# Mutations at the interface between a nanobody and a MEKHLA domain protein

The target was a MEKHLA domain-containing protein from a Gammaproteobacteria bacterium, possibly a single domain of it. The site combined a partly hydrophobic N-terminal segment, an acidic helical patch and neighbouring polar loops.

Target sequence: MTSDVLHLCPGDKNNYLSGHIRLLRDSYKTLTGKDIVNDALNDIQTAKVIYYSTSIVLSHDTQSDPILNYANQAGLELFNMEWEQMLTTPSRLTAESMEQEERQRLLDKVSTQGYIDDYSGVRITTKGRRFKIERATVWNLVDPSGVYKGQAAMFSDYTYLD

Starting nanobody: QVQLVESGGGSVQAGGSLRLSCAASGYTISRLLVAWFRQAPGKGDERVAVIAPKFRTSNYADSVKGRFTISQDNAKNTVYLQMNSLKPEDTALYYCASARRIGYSDYDVNWGQGTQVTVSS

Predicted structure:
């Protein structure tokens, strides 16, 4: 029994969740043709760079009501989430109720088309603070066997709306 | 150090119910991330349910959603797994784990020894 099955906060002891980040990296490259980080980095280096990146990176799982399963440090700070809270937070709760329906339509489109790299929308933190994200990339996570493993999002630009 | 003791396992007919207990000592359960796992013969570990009492949130594997409920009793320092509508495929060794954050990305992780659940057709 290893602590890896608990999917705890990224750090040296769990190699920054490098296995999950490899899924993000490989899927991003396959779908967009671009490198999410410098292609010379190994899996652990990549996972560490993404965790401490100023770009926000999030992902969710494949459940019928998808649950968040990764956020880098910038993402946790932006959404006012602790890692343990994130692991039990449905992805849909990061948007207002009206924005949740629009967000769901976008995620359905990405599920059929693979990715989108110019998404904009309004999100909400756990404290109720609203912000608009700009030019987000949203992409499907697909393992080497072609099995869908969830979706990820990455963005750098946002503006608070209050 | 956190210690976890599971109880409540046993044999039951399909369609029946059991309630598993994960009793903690050495730390308050309300400040822990607690998960229930199961290991069926010849299969890897499956995370069945997780509770984050600090945030009053929980989530479930799709295989048990709607049938299993995770909850806590702070007075008894115990997390429960209520298992309803049990199926033969729920047969497994069930065990709990806790994680207490003790530093940035540093956790005190503890595992129970498990309690067997057997569901007969």
């Amino acid at each position: 029994m290893t602590s890896d099955v608990l999917h705890l906060c990224p750090g040296d002891k769990n190699n920054y969740l490098s296995g999950h980040i490899r899924l993000l990296r490989d899927s991003y490259k396959t779908l967009t043709g671009k490198d999410i980080v410098n292609d010379a980095l190994n899996d652990i280096q990549t996972a560490k760079v993404i965790y401490y990146s100023t770009s926000i990176v999030l992902s969710h799982d494949t459940q019928s009501d998808p649950i968040l399963n990764y956020a880098n440090q910038a993402g946790l700070e932006l959404f006012n989430m602790e890692w343990e809270q994130m692991l039990t937070t449905p992805s849909r709760l990061t948007a207002e109720s009206m924005e949740q329906e629009e967000r769901q339509r976008l995620l359905d489109k990405v599920s059929t088309q693979g990715y989108i790299d110019d998404y904009s929308g309004v999100r909400i933190t756990t404290k109720g603070r609203r912000f608009k994200i700009e030019r987000a990339t949203v992409w499907n996570l697909v393992d080497p066997s072609g099995v869908y493993k969830g979706q990820a999002a990455m963005f750098s630009d946002y503006t608070y709306l209050d | 150090q956190v210690q976890l003791v599971e109880s409540g396992g046993g044999s039951v007919q399909a369609g029946g119910s059991l309630r598993l207990s994960c009793a903690a000592s050495g730390y308050t359960i309300s400040r822990l991330l607690v998960a229930w796992f199961r290991q069926a013969p010849g299969k890897g570990d499956e995370r069945v349910a997780v509770i984050a009492p600090k945030f009053r949130t929980s989530n479930y594997a799709d295989s048990v959603k709607g049938r299993f409920t995770i909850s806590q009793d702070n007075a008894k320092n115990t997390v429960y797994l209520q298992m309803n509508s049990l199926k033969p495929e729920d047969t497994a060794l069930y065990y709990c784990a806790s994680a207490r954050r003790i530093g940035y990305s540093d956790y005190d992780v503890n595992w129970g020894q498990g309690t067997q659940v057997t569901v007969s057709s």

Residues are numbered sequentially along each chain, not by an antibody scheme. Each mutant was built on and compared with the template, the best design up to that point. All structures and effects described here were computed, and none was tested experimentally.

## CDR contacts with the acidic patch and the N-terminal segment

Phe55→Tyr + Tyr104→Arg left predicted binding about the same, and the template was kept. In CDR2, Tyr55 still lay against target Glu82 and Gln85, though no longer Glu84. In CDR3, Arg104 gave up the tyrosine's hydrogen bonds to target Tyr51 and Gln73 and only grazed Cys9. The salt bridge to target Glu82 passed from binder Lys54 to Arg101.

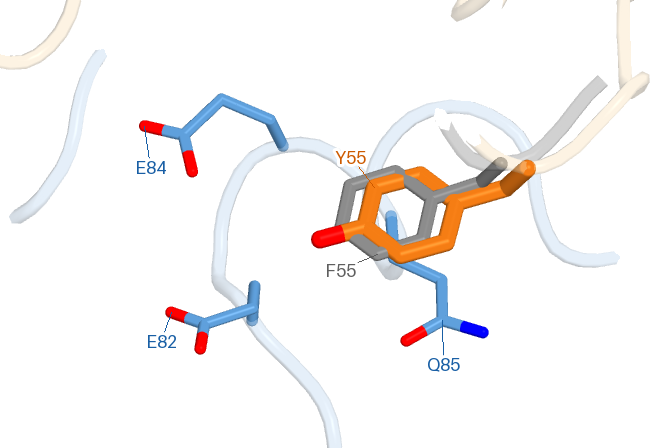
Phe55→Tyr beside target Glu82, Glu84 and Gln85, with the old side chain gray, the new one orange and target residues blue. In every panel, a dashed line is a polar contact in that particular model; the text follows the consensus of the predictions, so the two can differ.

Ala52→Gly + Ser105→Glu was disfavored by the calculation. Ser105 in CDR3 had hydrogen-bonded to the backbone of target Pro10, whereas the glutamate rested on Gly11, close to the negative charge of Asp12. Gly52 lost a marginal CDR2 contact with target Glu84, and binder Leu33 and Phe55 also left that residue. Charge repulsion or a looser CDR2 could have been responsible.

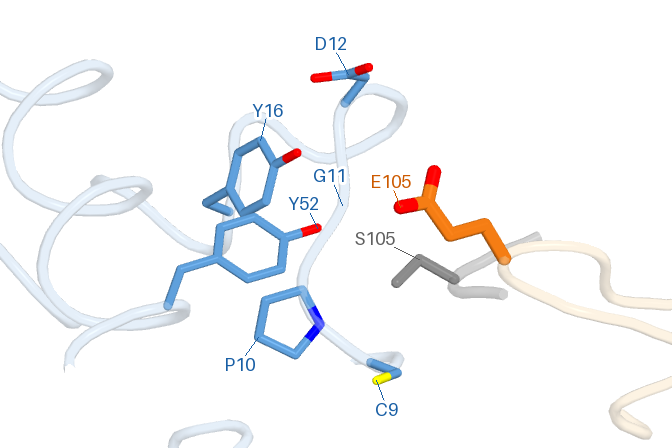
Ser105→Glu near target Pro10, Gly11 and Asp12.

Tyr104→Leu + Tyr107→Thr caused a large predicted loss. The nanobody could no longer be placed reliably, so its new contacts were unknown. In the template, Tyr107 of CDR3 lay against target Leu8, Cys9 and Glu84 and hydrogen-bonded to Glu84, linking the N-terminal segment to the acidic patch. Threonine was probably too short to span that gap, although Leu104 may have contributed.

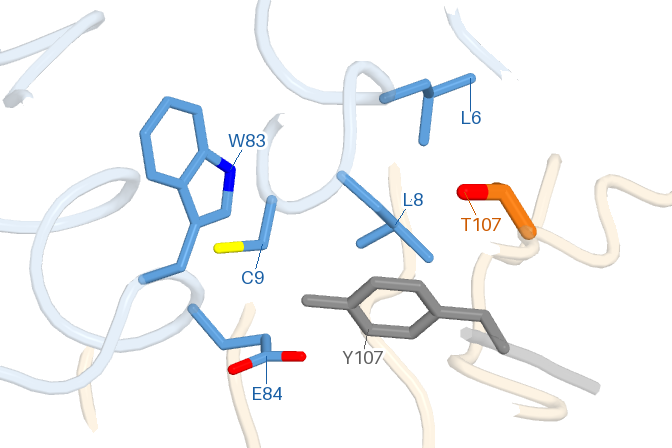
Tyr107→Thr with target Leu6, Leu8, Cys9, Trp83 and Glu84.

Val109→Leu was neutral in the calculation and was not retained. This CDR3 position kept its contact with target Ser3 and exchanged Leu6 for Leu8, while binder Ala97 also lost Leu6. One hydrophobic arrangement apparently served as well as the other.

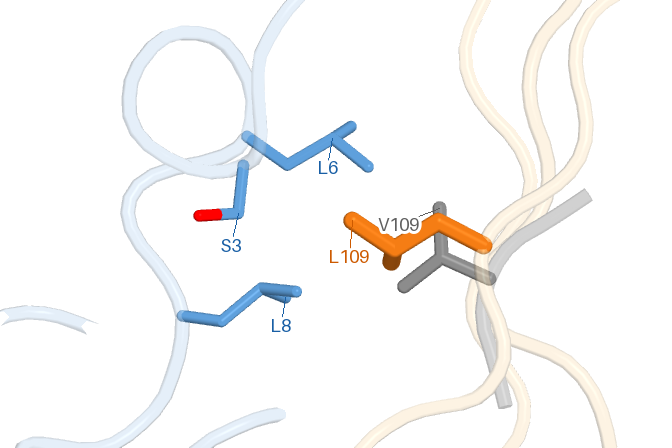
Val109→Leu beside target Ser3, Leu6 and Leu8.

With Leu33→Lys + Phe55→Leu + Asn59→Leu, predicted binding was much weaker, and no dependable complex emerged. Leu33 in CDR1 had rested on target Glu84, Phe55 on the acidic patch, and Asn59 in CDR2 on target Ile67. Lysine might seem a good partner for Glu84, but burying its charge near the target's leucines may have been costly. The three effects could not be separated.

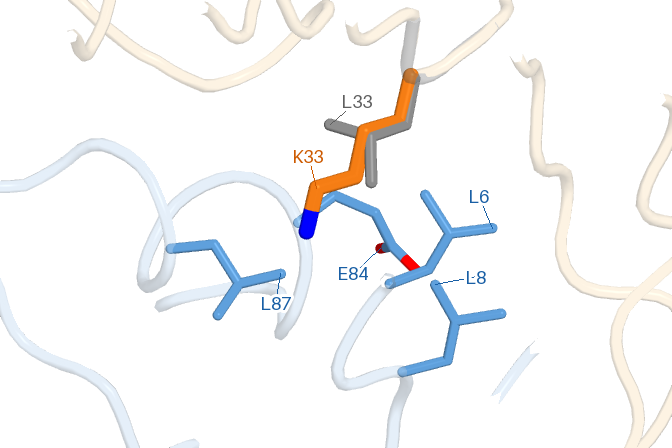
Leu33→Lys laid onto the template's pose, with target Leu6, Leu8, Glu84 and Leu87.

Thr57→Ala + Ser105→Ala + Tyr107→Ile was strongly disfavored by the calculation, and the binding geometry became uncertain. Each mutation removed a hydroxyl from a residue that had hydrogen-bonded to the target, at Thr88, the Pro10 backbone and Glu84, respectively. Those losses, together with that of the aromatic ring, plausibly added up.

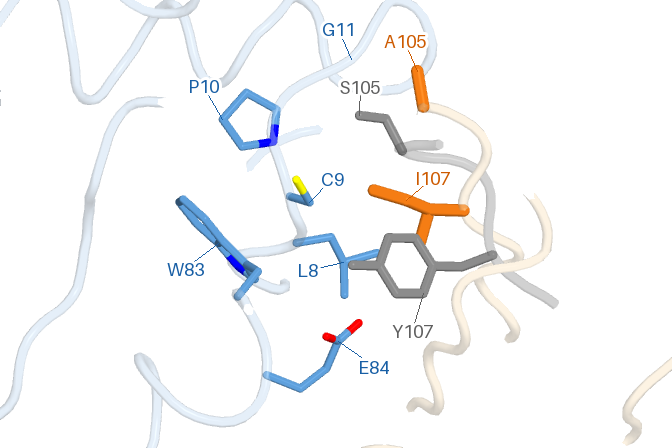
Tyr107→Ile and Ser105→Ala with target Leu8 to Gly11, Trp83 and Glu84.

Thr57→Lys + Tyr107→Phe + Val109→Leu gave a large predicted loss, with no trustworthy placement. Because Leu109 alone had been neutral, suspicion fell on the other two mutations. Phenylalanine kept the ring but could not hydrogen-bond to target Glu84, and a long lysine in CDR2 may not have fitted where threonine had met target Thr88.

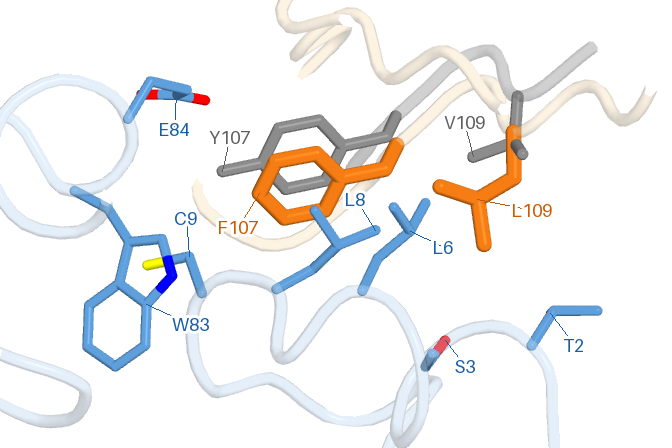
Tyr107→Phe and Val109→Leu with target Ser3, Leu6, Leu8, Cys9 and Glu84.

Phe55→Ser + Tyr104→Trp made little difference to predicted binding, so the starting design remained the template. Ser55 made no lasting contact, and Trp104 leaned on target Gln73 without the former hydrogen bonds. New contacts from binder Ala52, Pro53 and Asn59 to target Thr88, Glu84 and Gln63, respectively, may have compensated.

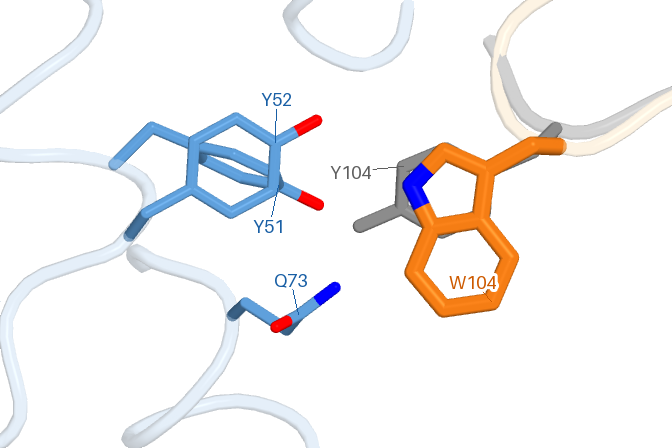
Tyr104→Trp near target Tyr51, Tyr52 and Gln73.

## The surface around target Leu87, Thr88 and Gln63

Val50→Tyr + Asp108→Glu produced a predicted gain and became the template. Val50 in CDR2 had touched only target Thr88, while the larger tyrosine also reached Leu87. Binder Asn59 and Lys65 gained hydrogen bonds to target Gln63. Position 108 in CDR3 had no stable contact before or after, so the added packing and hydrogen bonds offered a possible explanation, though neither mutation was tested alone.

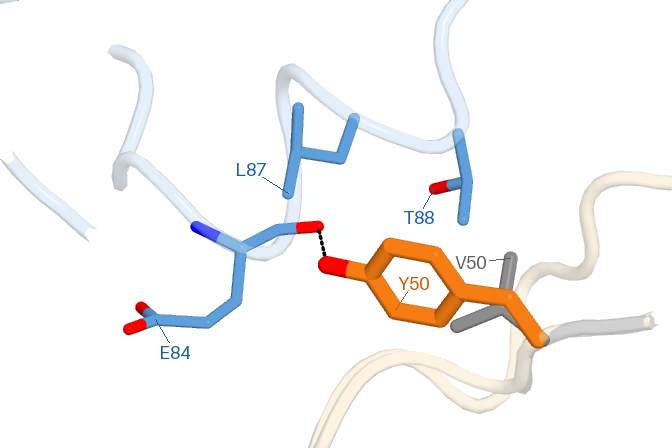
Val50→Tyr beside target Glu84, Leu87 and Thr88.

Asn59→Gly + Tyr107→Ala made predicted binding far weaker and left the nanobody's position unresolved. Asn59 had contacted target Ile67 and Thr88 and hydrogen-bonded to Gln63 and the Leu87 backbone. Tyr107 had by then added a hydrogen bond to the backbone of target Cys9. Truncating both probably removed support from separate parts of the site.

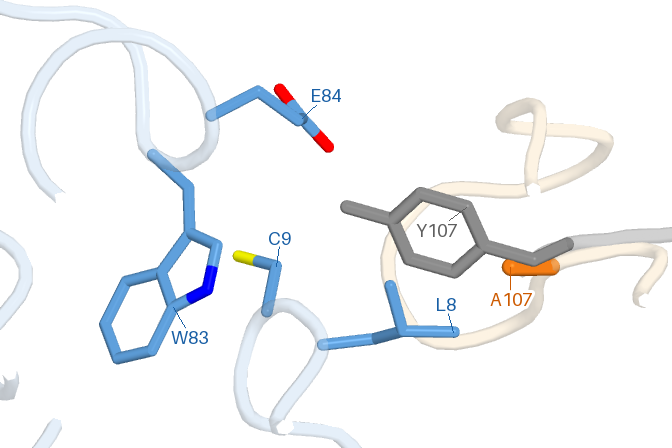
Tyr107→Ala laid onto the template's pose, with target Leu8, Cys9, Trp83 and Glu84.

Ile29→Leu + Tyr50→Val + Pro53→Leu was favored by the calculation and was carried forward, along with the earlier Glu108. Restoring Val50 gave up target Leu87, Leu53 lost the proline's contact with target Glu84, and position 29 in CDR1 stayed off the interface. The bond from binder Lys65 to target Gln63 also disappeared. These losses did not explain the gain, but they showed that Tyr50 was dispensable in this combination.

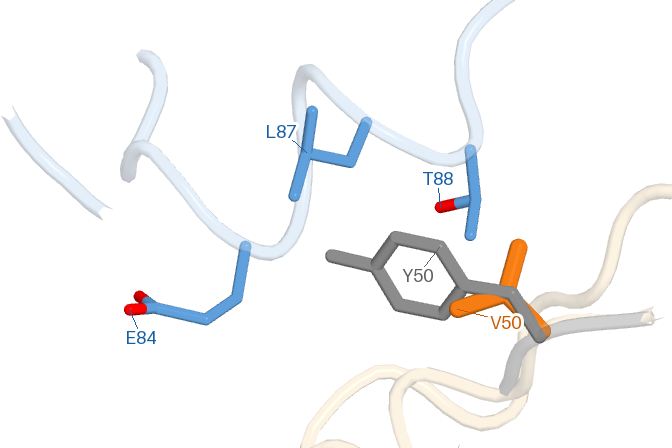
Tyr50→Val beside target Glu84, Leu87 and Thr88.

## The CDR1 and CDR2 rim and the base of CDR3

Arg56→Gly left predicted binding essentially unchanged and was not adopted. Neither residue at this CDR2 position engaged the target consistently, in keeping with that result.

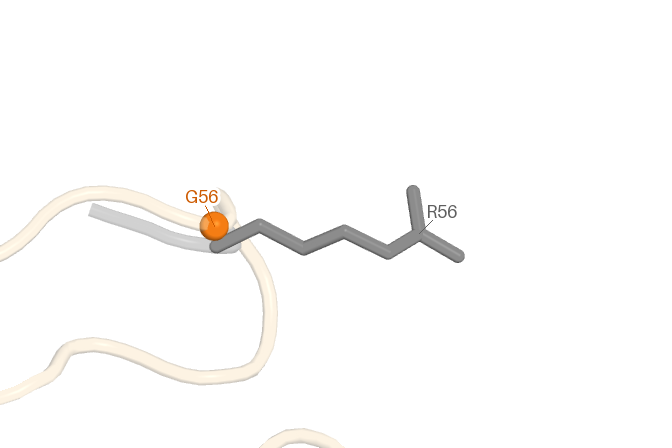
Arg56→Gly, with no target residue near enough to be drawn.

Ala99→Asn led to a large predicted loss. The asparagine, at the base of CDR3, still touched target Leu8. However, binder Arg101 lost its salt bridge to target Glu84, and binder Ala97 and Asp62 lost their packing against target Leu6 and Gln63, while binder Leu33 picked up Leu6. A larger, polar side chain on this hydrophobic surface probably disturbed the surrounding fit.

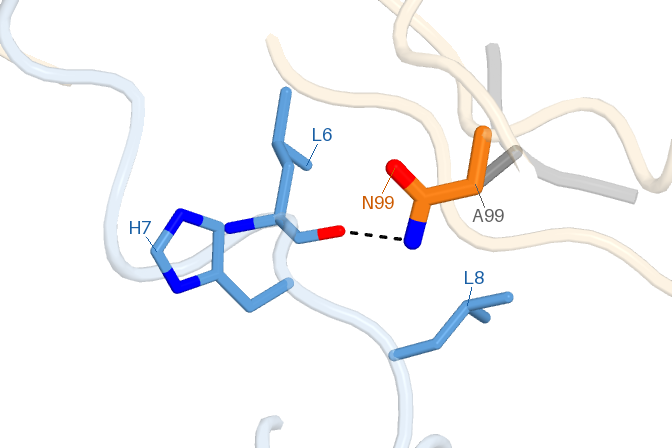
Ala99→Asn beside target Leu6, His7 and Leu8.

With Leu32→Ser, predicted binding was stronger, and the mutant became the template. This CDR1 position had no persistent target contact in either form, and the only addition was between binder Ala52 and target Glu84. The benefit was presumably indirect, perhaps through the shape of the loops.

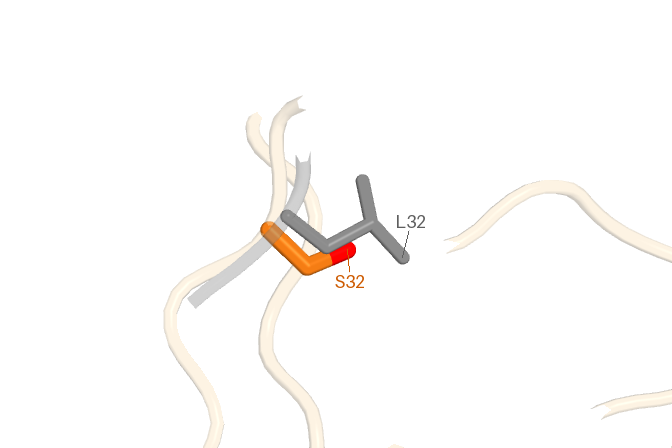
Leu32→Ser, with no target residue within drawing distance.

Leu53→Ala + Phe55→Tyr weakened predicted binding. Position 53 remained off the target, and Tyr55 added target Glu84 to its existing partners, Glu82 and Gln85. Binder Ala52 lost Glu84, and the Glu82 salt bridge again moved from binder Lys54 to Arg101. The same switch had occurred in the earlier, neutral Tyr55 mutant, so Ala53 or the changed background may have mattered.

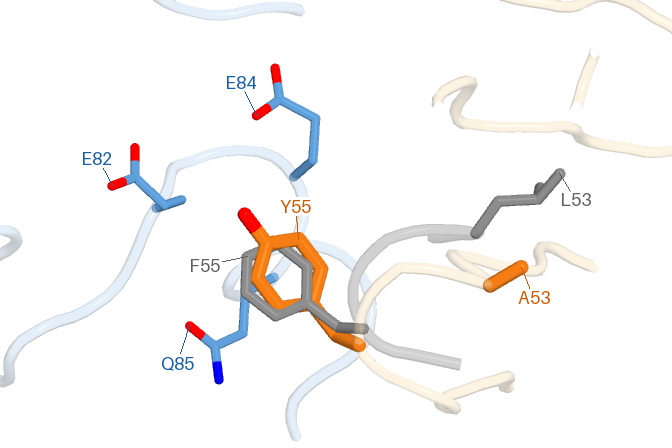
Phe55→Tyr and Leu53→Ala with target Glu82, Glu84 and Gln85.

## The interface as a whole

The best design was the Leu32→Ser mutant, whose predicted binding was far stronger than that of the start. It carried Ile29→Leu + Leu32→Ser + Pro53→Leu + Asp108→Glu, none of which made a steady contact with the target.

Final nanobody: QVQLVESGGGSVQAGGSLRLSCAASGYTLSRSLVAWFRQAPGKGDERVAVIALKFRTSNYADSVKGRFTISQDNAKNTVYLQMNSLKPEDTALYYCASARRIGYSDYEVNWGQGTQVTVSS

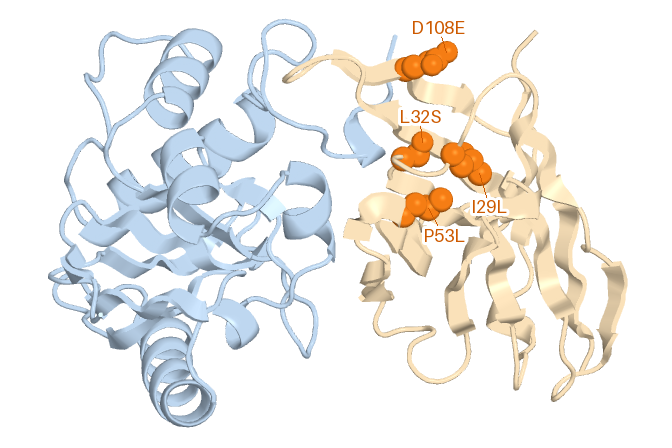
The final complex, with the target pale blue, the binder pale orange and the side chains that differ from the start as orange spheres.

The predictions favored a binder that covered target Val5, Leu6 and Leu8 with nonpolar side chains: framework Phe37 and Trp111, Ala97, valine or leucine at 109, and a small alanine at 99. They also favored Tyr107 bridging to target Glu84. Every mutant lacking it suffered a large predicted loss, although each carried other mutations. Binder Lys54 and Arg101 matched the acidic patch, and Asp106 paired with target Lys13. Hydrophobic Leu33 and hydrogen-bonding Thr57 and Asn59 appeared worth keeping, again on evidence from combined mutations.

The calculation disfavored added polar bulk at binder position 99 and, less certainly, a positive charge at 33 or a negative one near target Asp12. Binder positions 55, 56 and 104 tolerated substitution in at least some mutants. Overall, the predictions favored preserving the central contacts while varying the loop residues just outside them.